Side-chain changes in a minibinder against a DUF6950 domain-containing protein

The target, a DUF6950 domain-containing protein from Alphaproteobacteria, had the sequence: MRACIEKHRTQPFAWGRSDCAMFADCVKAMTGTDPLKGLRGYKTKGGALKKLKRAGYASVAALVEDKFEEIPVAMAGRGDLAYPADVADPLMSPAVIDGANAFSKGPDGFIVVPRSAMARAFRV

The starting design, an 88-residue minibinder, had the sequence: MSFEERLASITSSMSLEEQARRLYRLLIEAARSGAPVSVLRRILRRLNRAVGALIKRYGDDNVEEFEEYYAEAQRIYIRYVAAAAANQ

The site comprised a largely helical stretch of the target from Lys53 to Glu70, a loop around Ala85 and a strand bearing Arg120. The binder met it with helices 3 and 4. All structures and binding effects were computed, and none was measured. Each candidate was made by changing the running best, initially the starting design, and was compared with it.

1. The change p.Ile78Met weakened predicted binding. In binder helix 4, methionine lay against target Ala85 and Arg120 just as isoleucine had. The contacts did not explain the loss, although the longer side chain may have been harder to accommodate.

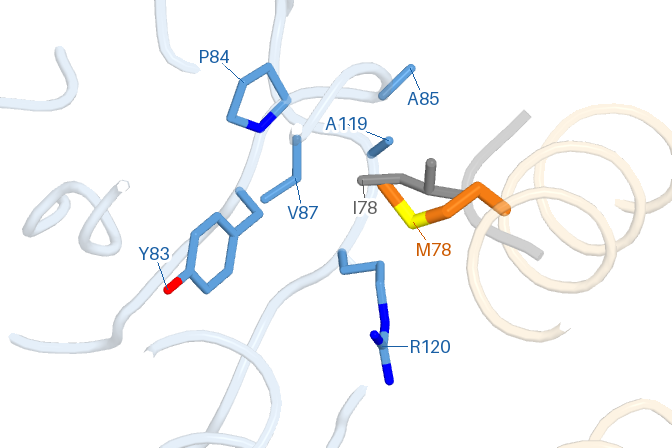
The change p.Ile78Met near target Ala85 and Arg120, with the old side chain gray, the new one orange and target residues blue. Here and below, any dashes link polar atoms that lie close in one sampled model; the discussion ignores those that don't recur across predictions.

2. What p.Ile78Ala produced was tighter predicted binding, and it became the running best. Alanine still reached target Ala85 and Arg120, while binder Gln74 gained contact with target Val87. Removing bulk probably let helix 4 settle more closely against this loop.

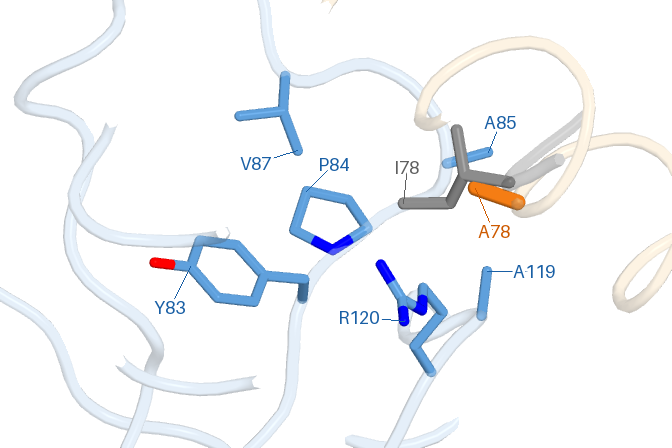
The change p.Ile78Ala near target Ala85, Val87 and Arg120.

3. For p.Asp60Trp, the computed verdict was strongly destabilizing for binding. Aspartate, in helix 4, had only grazed target Lys53, yet with tryptophan the binder could not be placed reliably. A large ring may have crowded this spot while removing a negative charge suited to the lysine.

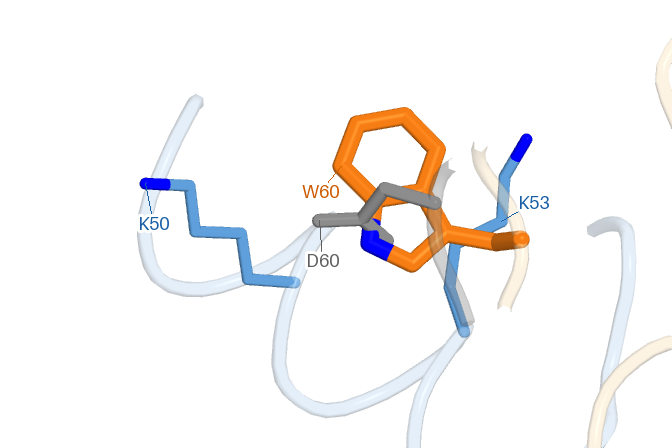
The change p.Asp60Trp near target Lys50 and Lys53.

4. The predicted outcome for p.Lys56Tyr with p.Tyr70His, against the running best, was a large loss. Binder Lys56 in helix 3 had rested on target Ala55 and Gly56, while binder Tyr70 in helix 4 had covered target Ala62 and hydrogen-bonded to Glu65. No dependable complex emerged, and this candidate could not apportion the blame.

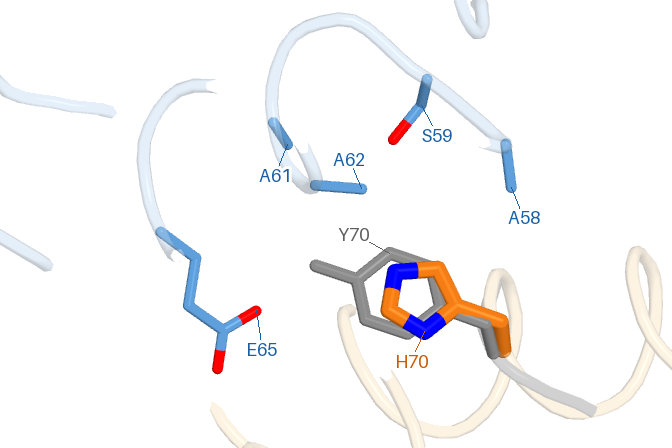
The change p.Tyr70His, laid onto the earlier design's pose, near target Ala62 and Glu65.

5. With p.Asp60His, predicted affinity was diminished versus the running best. Histidine made fuller contact with target Lys53 than aspartate had, but binder Arg41 lost its salt bridge to target Glu70. A ring at this end of the interface may have shifted the binder enough to disturb the other.

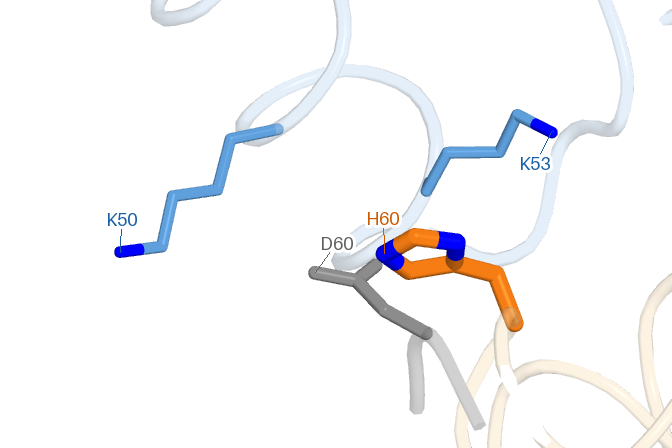
The change p.Asp60His near target Lys50 and Lys53.

6. The change p.Ala78Asp was modelled as highly unfavorable for binding. The fit of alanine against target Ala85 and Arg120 gave way to an uncertain placement of the binder. Despite the nearby arginine, shedding water from a carboxylate in such close quarters was probably too costly.

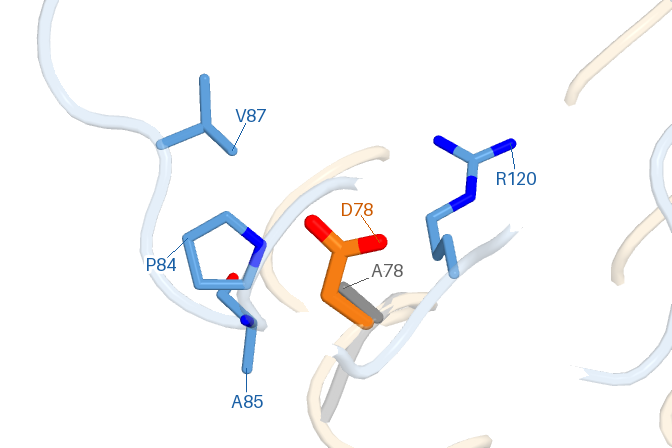
The change p.Ala78Asp, laid onto the earlier design's pose, near target Ala85 and Arg120.

7. Together, p.Arg45Tyr and p.Ile55Phe greatly weakened predicted binding. In helix 3, Arg45 had hydrogen-bonded to the backbone of target Glu65, and Ile55 had sat against target Lys53 and Ala58. The modelled arrangement became unreliable, and either aromatic ring could have been responsible.

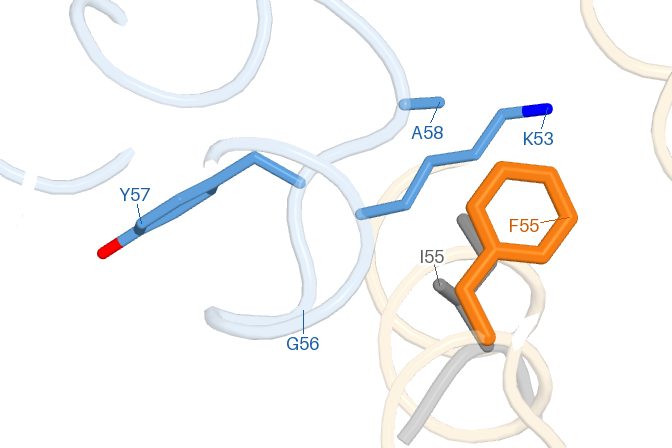
The change p.Ile55Phe near target Lys53 and Ala58.

8. What p.Ile55Asp with p.Tyr77Arg produced was much weaker predicted binding, without a trustworthy complex. The first put a charge where isoleucine had met target Lys53 and Ala58. The second removed a helix 4 tyrosine that had hydrogen-bonded to target Glu70 and leaned on Glu70 and Arg120. Lost nonpolar contact at either position was a plausible cause.

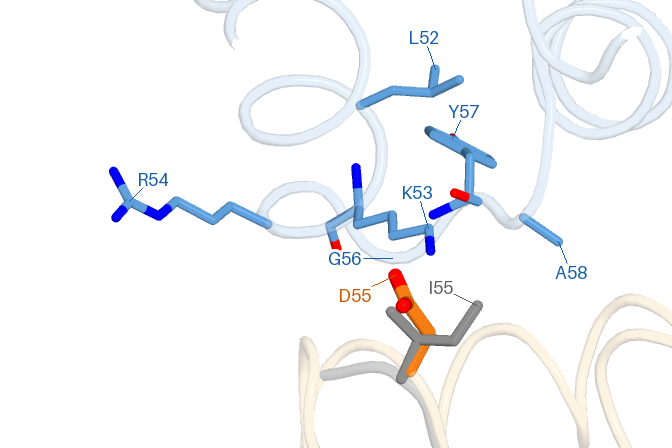
The change p.Ile55Asp, laid onto the earlier design's pose, near target Lys53 and Ala58.

9. The verdict on p.Leu44Arg was a severe destabilization of predicted binding. Leucine in helix 3 had lain against target Glu65, whereas the arginine variant had no well-defined position. Although the charges were complementary, the spot seemed to need leucine's shape, and target Arg120 nearby may have repelled the new side chain.

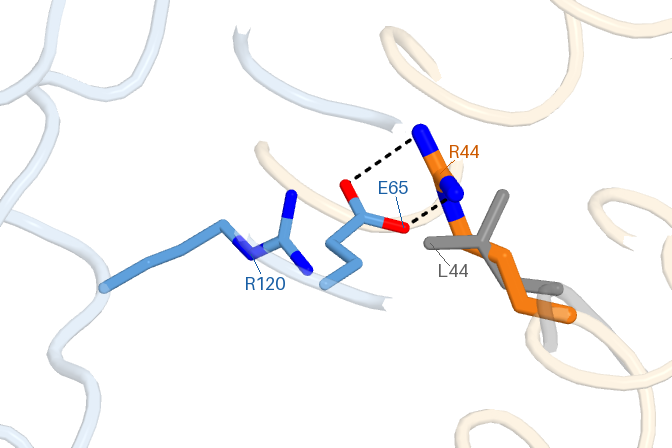
The change p.Leu44Arg near target Glu65 and Arg120.

10. The predicted outcome for p.Arg75His was a wash, and the running best was unchanged. Arginine in helix 4 had brushed target Ala85, and histidine brushed Ala85 and Asp86. Such marginal contact suggested a peripheral position.

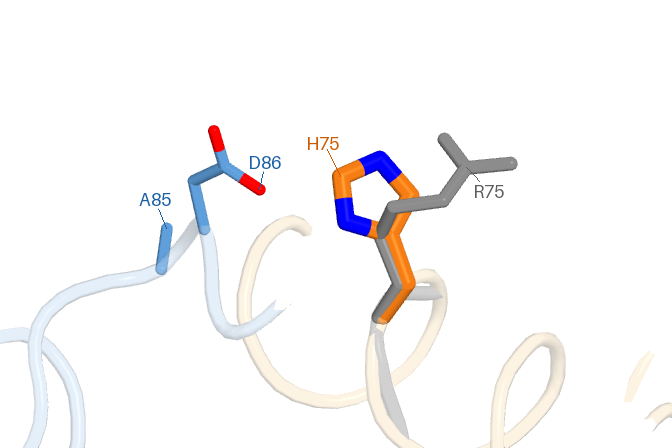
The change p.Arg75His near target Ala85 and Asp86.

11. With p.Ala78Leu, predicted affinity fell far below that of the running best. Alanine's contacts with target Ala85 and Arg120 could no longer be traced in any credible complex. Since alanine had outperformed every alternative here, the space apparently suited a small, uncharged residue, with the shape of larger ones influencing how badly they fared.

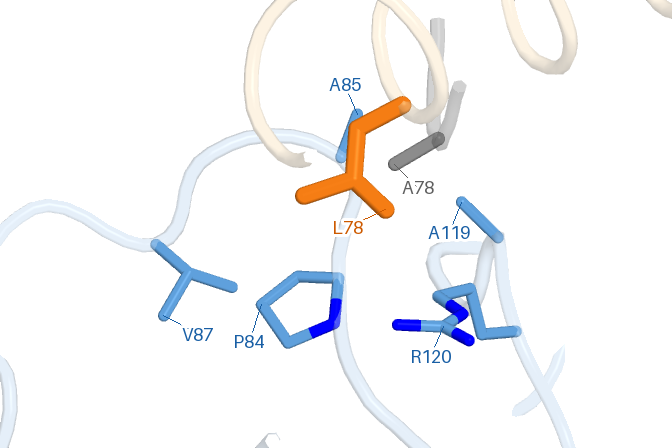
The change p.Ala78Leu near target Ala85 and Arg120.

12. Alone, p.Tyr70His was computed to be unfavorable for binding. Histidine gave up target Ala62 and Glu65, instead touching Ala58 and hydrogen-bonding to Ser59. Binder Gln74 gained a hydrogen bond to target Glu65, but binder Leu44 lost contact with that glutamate, and binder Asn48 lost both its packing and its backbone hydrogen bond at target Ala62. Tyrosine's reach thus appeared to support neighboring contacts. The loss was milder than in candidate 4, suggesting that p.Lys56Tyr had added to the damage there.

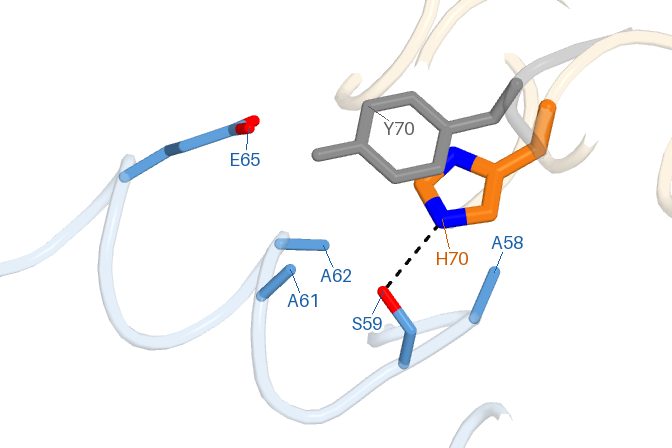
The change p.Tyr70His near target Ala58, Ser59, Ala62 and Glu65.

13. The pair p.Leu44Trp and p.Glu67Met sharply weakened predicted binding and left the binder's placement in doubt. Leu44 had contacted target Glu65, and Glu67 in helix 4 had formed a salt bridge with target Lys53. Crowding by tryptophan, the loss of a polar partner for the lysine, or both could have been at fault.

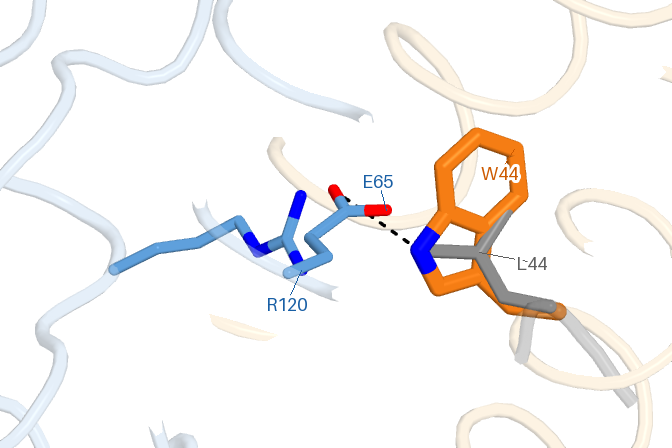
The change p.Leu44Trp near target Glu65 and Arg120.

14. What p.Ala82Leu produced was tighter predicted binding, making it the new running best. Alanine, late in helix 4, had scarcely reached target Ala119, whereas leucine rested firmly against it. The larger nonpolar side chain probably filled a gap, only one helical turn from position 78, where leucine had fared badly.

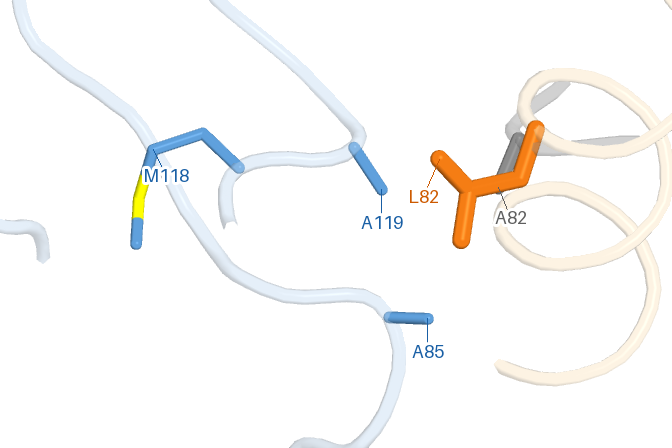
The change p.Ala82Leu near target Ala85, Met118 and Ala119.

15. For p.Leu44Trp with p.Gln74Met, the computed verdict was strongly destabilizing for binding. The original residues had contacted target Glu65 and Val87, respectively, and no convincing complex remained. Tryptophan was shared with candidate 13, making it the likelier cause, though it was never tested alone.

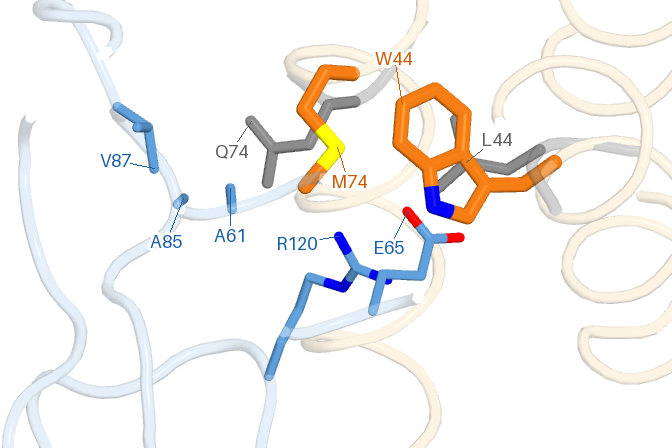
The changes p.Gln74Met and p.Leu44Trp, laid onto the earlier design's pose, near target Glu65, Val87 and Arg120.

16. The predicted outcome for p.Asp61Glu with p.Gln74Glu was essentially even, and neither was carried forward from this candidate. Position 61 in helix 4 had no persistent target contact with either residue. Position 74 exchanged contact with target Val87 for a salt bridge to Arg120, and those effects may have offset each other.

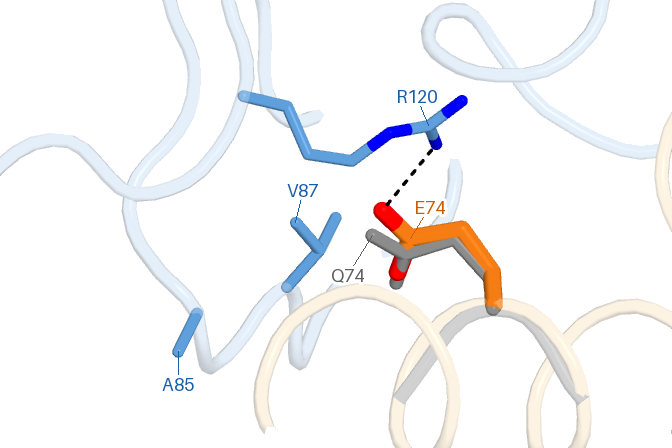
The change p.Gln74Glu near target Val87 and Arg120.

17. With p.Leu44Ile, predicted affinity was reduced relative to the running best. Isoleucine only skimmed target Glu65 and Arg120, where leucine had sat securely against Glu65. Binder Gln74 also left target Val87 and hydrogen-bonded to Arg120. Because these isomers differ in branching, shape seemed to matter beyond hydrophobicity.

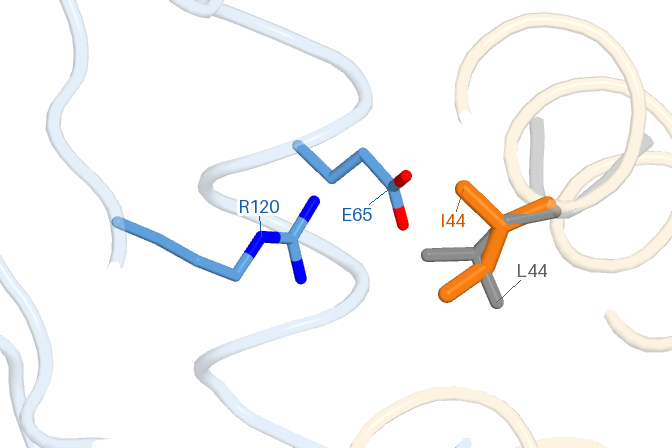
The change p.Leu44Ile near target Glu65 and Arg120.

18. The combination of p.Asp61Glu and p.Glu67Gln was modelled as favorable for binding and became the running best. Position 61 still made no lasting target contact, while position 67 traded its salt bridge with target Lys53 for a hydrogen bond. Binder Asp60, which had a salt bridge to that lysine in the preceding design, now simply lay against it. A neutral amide may have been cheaper to desolvate, but neither change was isolated, and the contacts alone did not explain the gain.

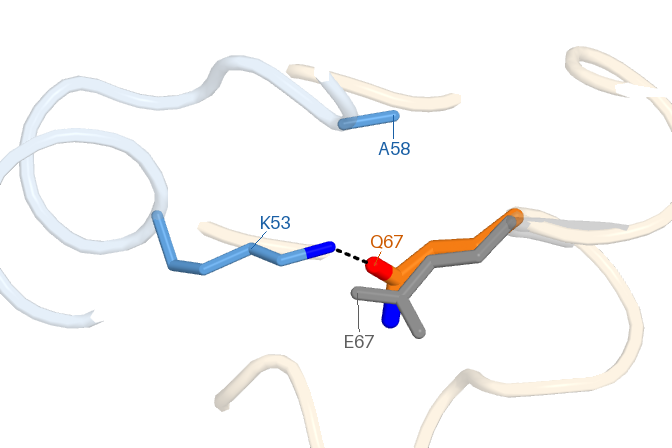
The change p.Glu67Gln near target Lys53 and Ala58.

19. The change p.Arg45Tyr markedly weakened predicted binding. Arginine had lain along target Glu65 and hydrogen-bonded to its backbone, whereas tyrosine made only glancing contact with Glu65 and Asp66. This acidic patch probably preferred a flexible, positively charged donor. The change could have sufficed for the loss in candidate 7, leaving the effect of p.Ile55Phe unknown.

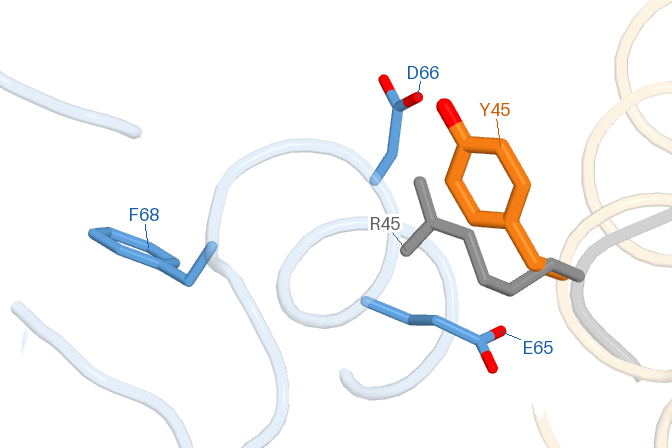
The change p.Arg45Tyr near target Glu65, Asp66 and Phe68.

The overall best design was candidate 18, which carried p.Asp61Glu, p.Glu67Gln, p.Ile78Ala and p.Ala82Leu. Its interface was modelled with confidence, and its predicted binding was far better than that of the starting design.

Its sequence was: MSFEERLASITSSMSLEEQARRLYRLLIEAARSGAPVSVLRRILRRLNRAVGALIKRYGDENVEEFQEYYAEAQRIYARYVLAAAANQ

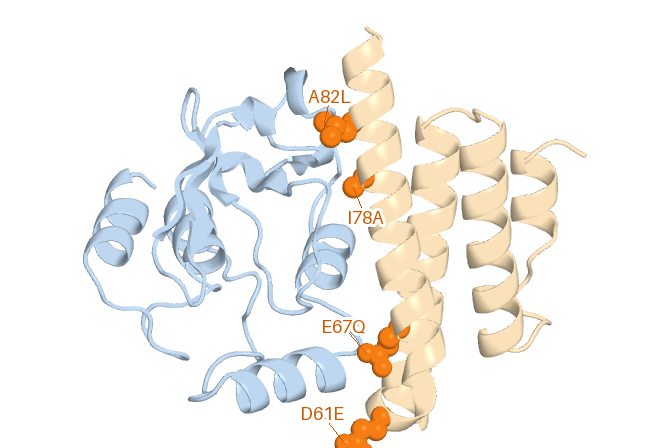
The final complex, with the target pale blue, the binder pale orange and side chains that differ from the start as orange spheres.

The predictions favored a binder that surrounded target Ala62 and Glu65 with leucine at position 44, arginine at 45 and tyrosine at 70, supported by hydrogen bonds from Asn48. Further along helix 4, they favored small alanine at 78 against target Ala85 and Arg120, and larger, nonpolar leucine at 82 against target Ala119. Near target Lys53, they preferred aspartate to a ring at 60 and accepted neutral glutamine at 67, adopted alongside glutamate at 61. Binder Arg41, Ile55, Lys56, Gln74 and Tyr77 completed the interface, though none was changed alone.

The features to avoid, according to the predictions, were bulk or negative charge at 78, a different shape or positive charge at 44, aromatic rings at 45 or 60, and a shorter ring at 70. Although the site was rich in charged residues, close fit appeared to matter more than additional charge pairs.